The target is an SRPBCC family protein from Streptomyces.

Target sequence: MPAAAVSLAADCRAGPAGCYDLYTYGYTLGLHPFTGPDAVRRQLTDHFWLFPVSGGCAGRIRAGARCELLGGNPVEVEYIGDDFFQINTLPGHQLGRGMHIRFAFSRTLGFHTMTVRAWQDRPTDCTGEAFCNGVNRAFAWVTWRVLAKTLRFTAYAA

Starting minibinder sequence: MDFFRRFRDPLRELASFFANIARQVRREARRNGGGSSSVRRFLRDIAPDLIELFIIFFLFFRRHRR

This is the structural model for those sequences.
């Protein structure tokens, strides 16, 4: 095996391949056969107060925006696509920098799902440690469940 | 290590998060002609989740108490 390729560097902005995968959670948003998943994404990114933020972003966001999530944890918006958006943690975040979280929206046979996938460039002191990462995963699971319930209420109301 | 201070403030942040959600859900209900009962049902539906977030914090705080 050739030694020494120094690595690197999977481009973790693009996806979790070659990166430190943290979790993938799915949340049902219900049966809404006449709404596109892009509309759900727009509802969230046009009204970002729905997101668990504490500062920096409250309305329509765009790629490159910087926000503070719960606890003052800084993130940037990496991508806004048709039916997904993705954030990345910045220096000062309690879970360490370089954690990418993608929120993807899909519709299958009229049923909507929000899929939340998180991965990191490399493990940090917290996410590389079983207890601290366990807290991260548990807190994330419930936090995004609240977001999903809020979207069920707000994204499909006429 | 300053774990206790690090996690005390998230309780305040959870309260702020809940208040923000409640405010915005009331705004959406008004736009759609919805009454206060639909907002109350929604808030009742997320209350267990907020309790669960608090419990996760409490267990984490307890394990890191000196």
């Amino acid at each position: 095996m050739p030694a020494a390729a120094v690595s690197l560097a999977a481009d973790c902005r693009a996806g979790p391949a070659g990166c430190y995968d943290l979790y993938t959670y799915g949340y049902t948003l219900g049966l809404h056969p006449f709404t596109g998943p892009d509309a759900v994404r727009r509802q969230l990114t046009d009204h970002f107060w729905l997101f668990p933020v504490s500062g920096g972003c409250a309305g329509r966001i765009r790629a490159g925006a910087r926000c503070e999530l719960l606890g003052g944890n800084p993130v940037e918006v990496e991508y806004i696509g048709d039916d997904f958006f993705q954030i990345n943690t910045l220096p000062g975040h309690q879970l360490g920098r370089g954690m990418h979280i993608r929120f993807a929206f899909s519709r299958t046979l009229g049923f909507h799902t929000m899929t939340v996938r998180a991965w990191q460039d490399r493990p940090t002191d917290c996410t590389g440690e079983a207890f601290c990462n366990g807290v991260n995963r548990a807190f994330a699971w419930v936090t995004w469940r609240v977001l999903a319930k809020t979207l069920r209420f707000t994204a499909y109301a006429a | 290590m300053d774990f206790f201070r690090r996690f005390r403030d998230p309780l305040r942040e959870l309260a702020s998060f809940f208040a923000n959600i409640a405010r915005q859900v009331r705004r959406e209900a008004r736009r759609n002609g919805g009454g206060s009962s639909s907002v109350r049902r929604f808030l009742r539906d997320i209350a267990p989740d907020l309790i669960e977030l608090f419990i996760i914090f409490f267990l984490f705080f307890r394990r890191h108490r000196r």

None of these binders was made or tested in a lab, so every structure and binding effect described here is a prediction.

The first trial makes the substitution Arg6→Ser in the binder's first helix and is predicted to be neutral. Arginine rests against the target's Gln94, which the much shorter serine only grazes. That contact seems to contribute little, and the starting design remains the parent sequence, the one on which the next substitution is made.

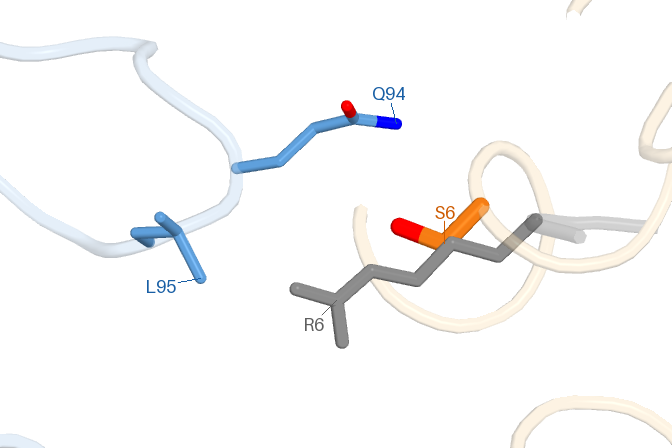
Arg6→Ser near the target's Gln94 and Leu95, with the old side chain in gray, the new one in orange and target residues in blue. These views use one predicted model apiece and draw its polar contacts as dashes; the description keeps to bonds found in a majority of the models.

Phe17→Val, further along the same helix, leaves the modelled interaction about as strong as before. The phenylalanine ring lies against the target's Pro52, Leu70 and Val146, while valine keeps only Pro52. Elsewhere, the binder's Glu13 picks up target Leu70 and its Phe60 picks up target Cys132, which may offset the loss. The parent sequence keeps phenylalanine.

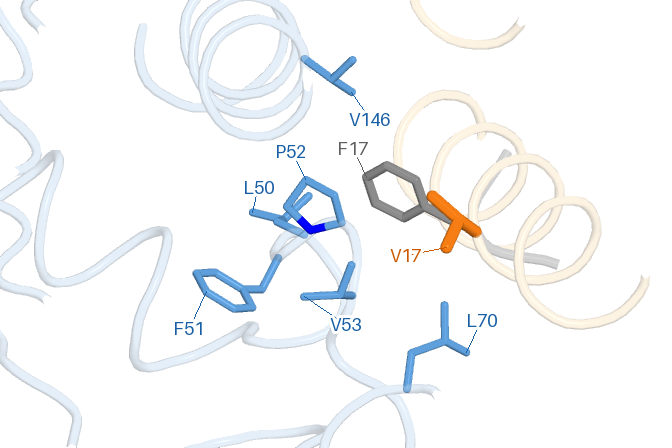
Phe17→Val among target residues including Pro52, Leu70 and Val146.

Ile21→Gln, also in the first helix, is expected to make little difference. Isoleucine brushes the target's Val146 and Thr150, and glutamine does the same while just reaching Leu50. Such loose contact may explain why a polar side chain can stand in for a hydrophobic one. The substitution is not kept.

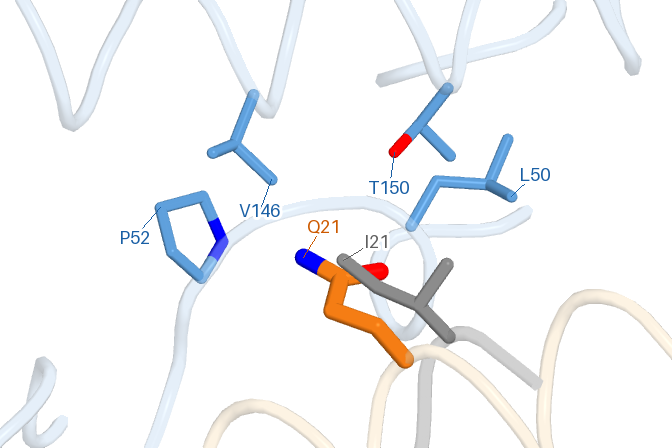
Ile21→Gln with the target's Leu50, Pro52, Val146 and Thr150.

In the binder's second helix, Ser38→Gln is predicted to be neutral. Both side chains only skim the target's Phe153, so glutamine's extra length seems to find nothing useful to hold. The binder's Glu13 gains a hydrogen bond to the backbone of target Gly71, without evident benefit, and serine stays.

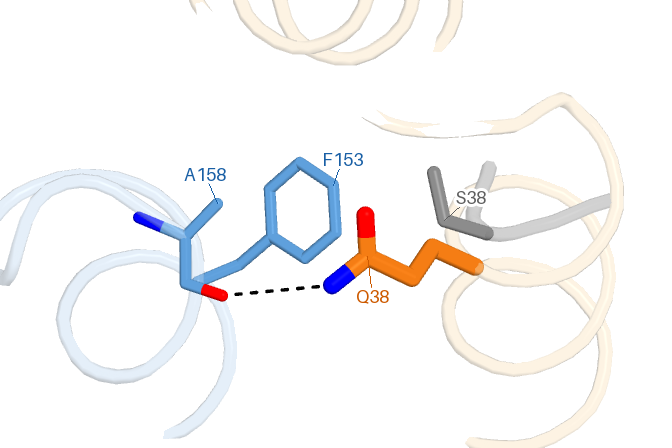
Ser38→Gln beside the target's Phe153 and Ala158.

With Asn32→Val, at the end of the first helix, the design is predicted to bind about as tightly as the parent sequence. Asparagine makes glancing contact with the target's Ala157 and Ala158, whereas valine settles against Ala157. This small hydrophobic contact is apparently too modest to matter, and valine is not carried forward.

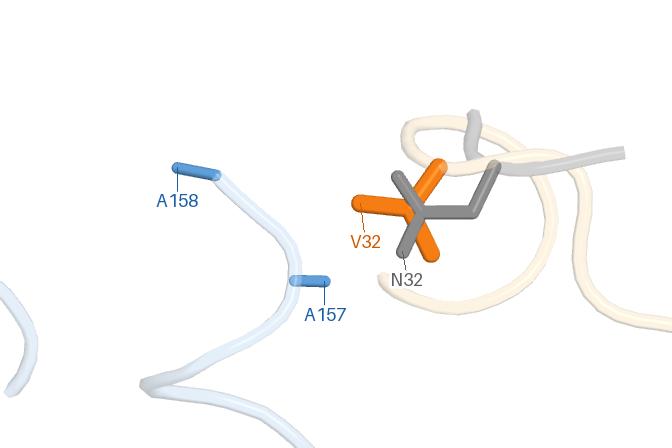
Asn32→Val next to the target's Ala157 and Ala158.

Asp49→Gln, in the middle of the second helix, is predicted to be strongly deleterious. Aspartate forms salt bridges with the target's Arg145 and Lys149 and sits against Val146 and Lys149. With glutamine, the binder has no reliable modelled position on the target, so there are no new contacts to compare. Glutamine can make hydrogen bonds but carries no charge, which suggests that this basic patch needs an acidic partner. Aspartate stays.

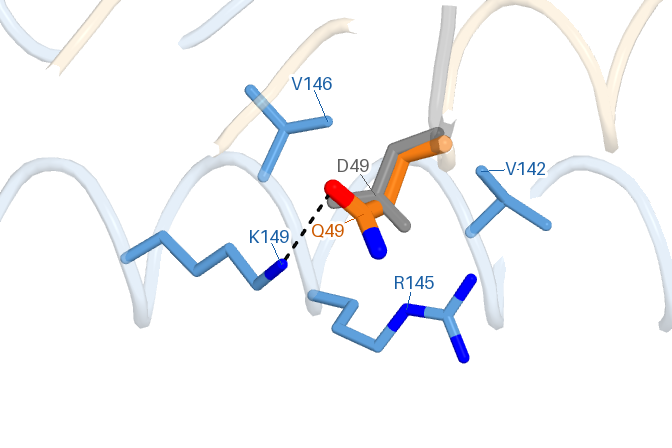
Asp49→Gln with the target's Val142, Arg145, Val146 and Lys149.

Ile46→Asp, about one helical turn earlier, is expected to hurt badly. Isoleucine leans on the target's Lys149, and the variant cannot be placed with any certainty. An acid near a lysine may look attractive, but much of a lysine side chain is hydrocarbon. Aspartate probably removes nonpolar cover while crowding more negative charge beside the binder's Asp45 and Asp49. The substitution is dropped.

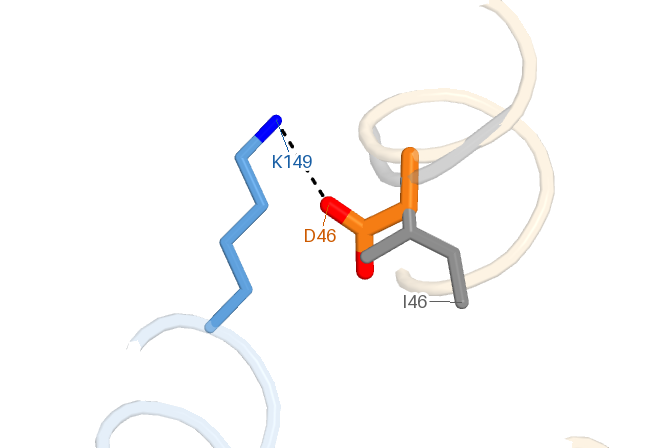
Ile46→Asp beside the target's Lys149.

With Asp49→Trp in the binder, the modelled interaction gets far weaker. No dependable arrangement of the complex emerges, and a bulky, uncharged indole cannot replace the salt bridges to the target's Arg145 and Lys149. Glutamine and tryptophan differ greatly in size, so the missing charge is the simplest explanation for both results. The parent sequence is unchanged.

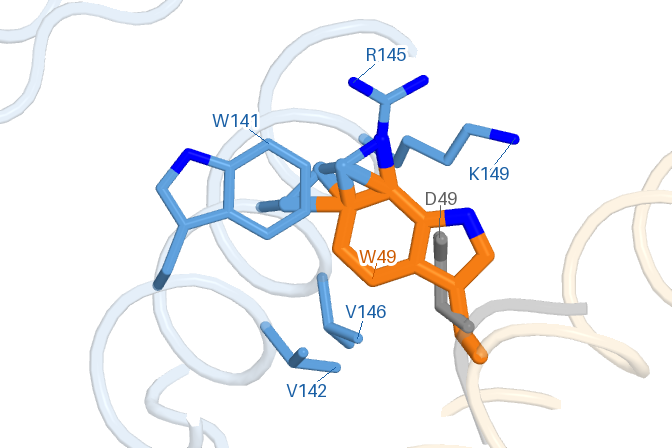
Asp49→Trp among target residues including Trp141, Arg145 and Lys149.

Asn20→Arg, in the first helix, is predicted to be beneficial. Asparagine makes a hydrogen bond to the backbone of the target's Trp49. Arginine keeps that bond, adds one to the backbone of target Val53 and lies against that valine too. Its length and its hydrogen-donating guanidinium group seem well suited to reaching the backbone carbonyls of this target loop. Arg20 joins the parent sequence.

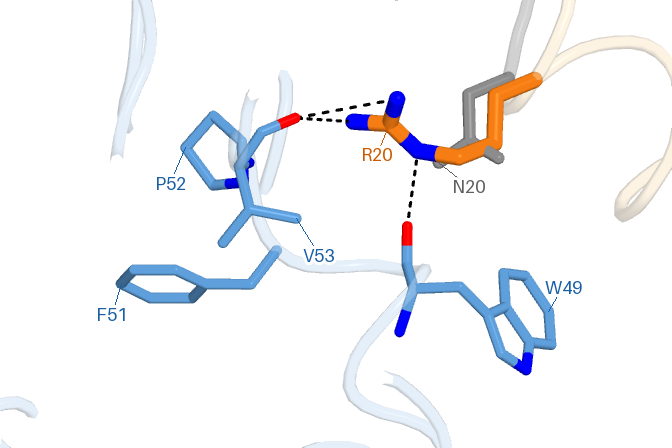
Asn20→Arg with the target's Trp49, Phe51, Pro52 and Val53.

Phe42→Thr, in the second helix, gives a design predicted to bind more weakly than the new parent sequence. Phenylalanine spans the target's Lys149, Thr150 and Phe153, but threonine reaches only Phe153. The binder's Arg20 also stops resting on target Val53, although its Gln24 gains contact with target Leu50. A small polar side chain probably cannot cover this stretch of helix as the ring does, and phenylalanine is retained.

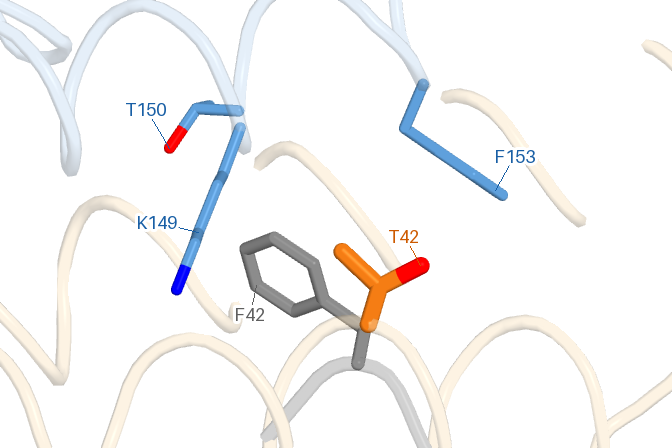
Phe42→Thr facing the target's Lys149, Thr150 and Phe153.

Asp9→Glu, early in the first helix, is expected neither to help nor to hurt. The substitution keeps the charge and lengthens the side chain by one carbon, and neither version makes lasting contact with the target. It is not adopted.

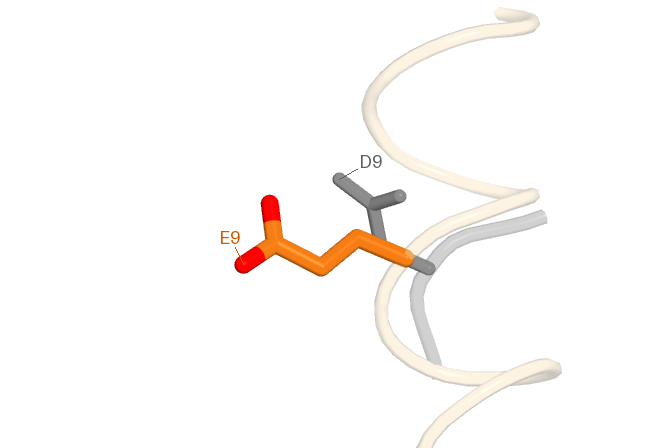
Asp9→Glu, with no target residue near enough to be shown.

Arg27→Val, later in that helix, is predicted to be neutral. Arginine only grazes the target's Trp49, and valine has no consistent partner on the target. Neither the faint contact nor the positive charge appears important, and the parent sequence stays as it is.

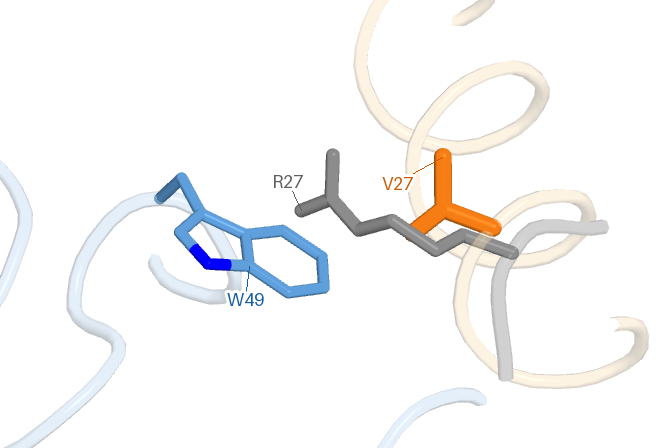
Arg27→Val near the target's Trp49.

Leu53→Phe, in the second helix, makes the modelled interaction much weaker. Leucine nestles against the target's Phe139 and Val142, while the phenylalanine variant finds no convincing fit on the target. Both residues are hydrophobic, so the likely problem is shape: a larger, rigid, flat ring may not fit the space that branched leucine fills. Leucine stays.

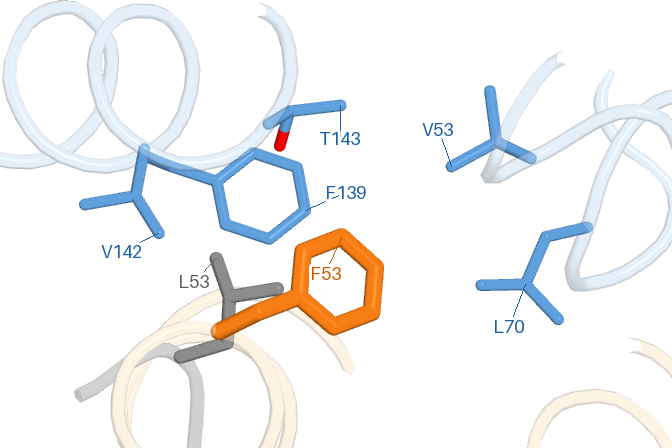
Leu53→Phe among target residues including Phe139, Val142 and Thr143.

Phe57→Leu, one turn further along, is expected to help. Old and new side chains both lie against the target's Phe139, and the binder's Arg20 loses its close packing with target Val53, so the contacts do not explain the gain. Leucine may simply sit more comfortably against the target's ring. Leu57 is carried forward alongside Arg20.

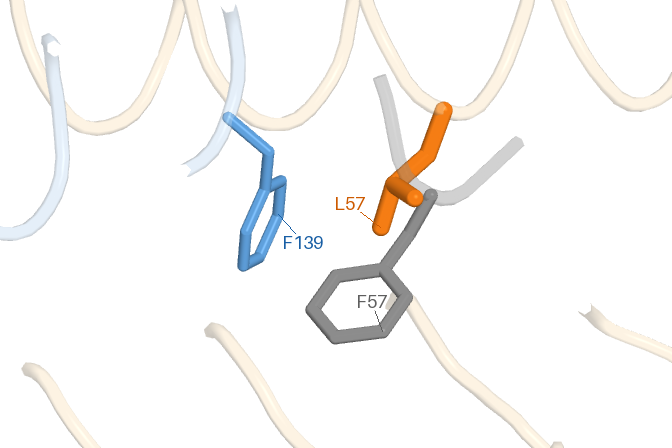
Phe57→Leu next to the target's Phe139.

With Gly34→Ile, in the loop between the binder's helices, the design is predicted to bind more tightly. Glycine has no side chain and makes no persistent contact, whereas isoleucine reaches the target's Phe153 and Ala157. This probably extends the hydrophobic patch that the binder's Val25 and Phe42 already form around target Phe153. Ile34 enters the parent sequence.

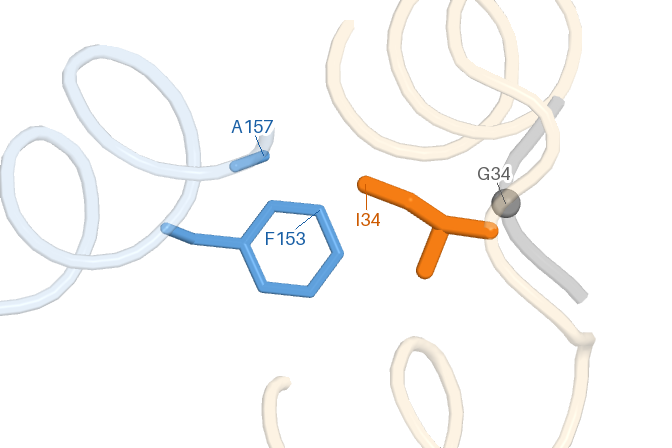
Gly34→Ile with the target's Phe153 and Ala157.

Leu53→Ala, in the second helix, is predicted to be highly deleterious. Alanine still meets the target's Phe139 but loses leucine's contact with Val142, probably leaving a gap in the interface. Together with the phenylalanine trial, this suggests that the position needs a side chain of closely matched size and shape. The substitution is discarded.

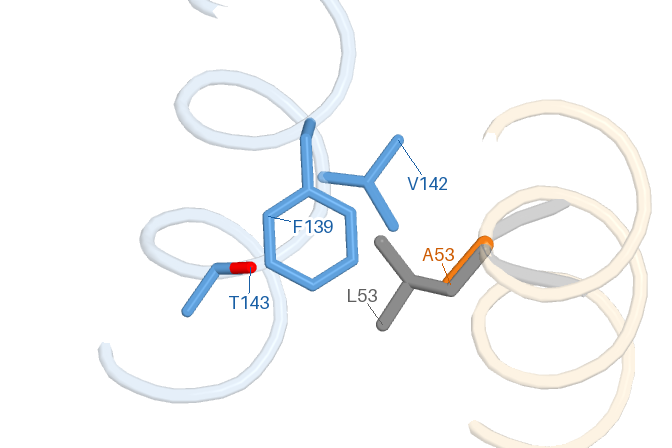
Leu53→Ala facing the target's Phe139, Val142 and Thr143.

The best design overall combines Asn20→Arg, Gly34→Ile and Phe57→Leu. It is predicted to bind far more tightly than the starting design, and its interface is modelled with confidence.

Final minibinder sequence: MDFFRRFRDPLRELASFFARIARQVRREARRNGIGSSSVRRFLRDIAPDLIELFIILFLFFRRHRR

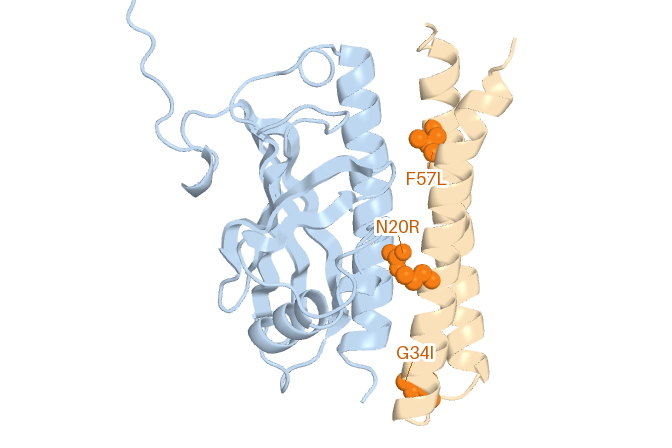
The whole final complex, with the target in pale blue, the binder in pale orange and the side chains from Asn20→Arg, Gly34→Ile and Phe57→Leu as orange spheres.

Against this target, the predictions favor a binder whose second helix matches both the charge and the shape of the target helix opposite. They favor aspartate at binder position 49, paired with the target's Arg145 and Lys149. The binder's Glu52 also pairs with Arg145, although no trial varies it. Around these charges, the preferred side chains are hydrophobic: leucine at 53 against target Phe139 and Val142, isoleucine at 46 along target Lys149, phenylalanine at 42 across target Lys149, Thr150 and Phe153, and leucine over phenylalanine at 57, beside target Phe139.

Outside that helix, the predictions favor a long hydrogen bond donor, arginine, at binder position 20, which in the final model reaches the backbone of the target's Trp49, Phe51 and Val53. They also favor a hydrophobic side chain, isoleucine, at loop position 34, against target Phe153 and Ala157. Binder positions 6, 9, 17, 21, 27, 32 and 38 each tolerate the one substitution tried, with no clear gain. The changes to avoid, on these predictions, are removing the negative charge at 49, introducing one at 46, trading the ring at 42 for a small polar group, and making the side chain at 53 either bulkier or much smaller.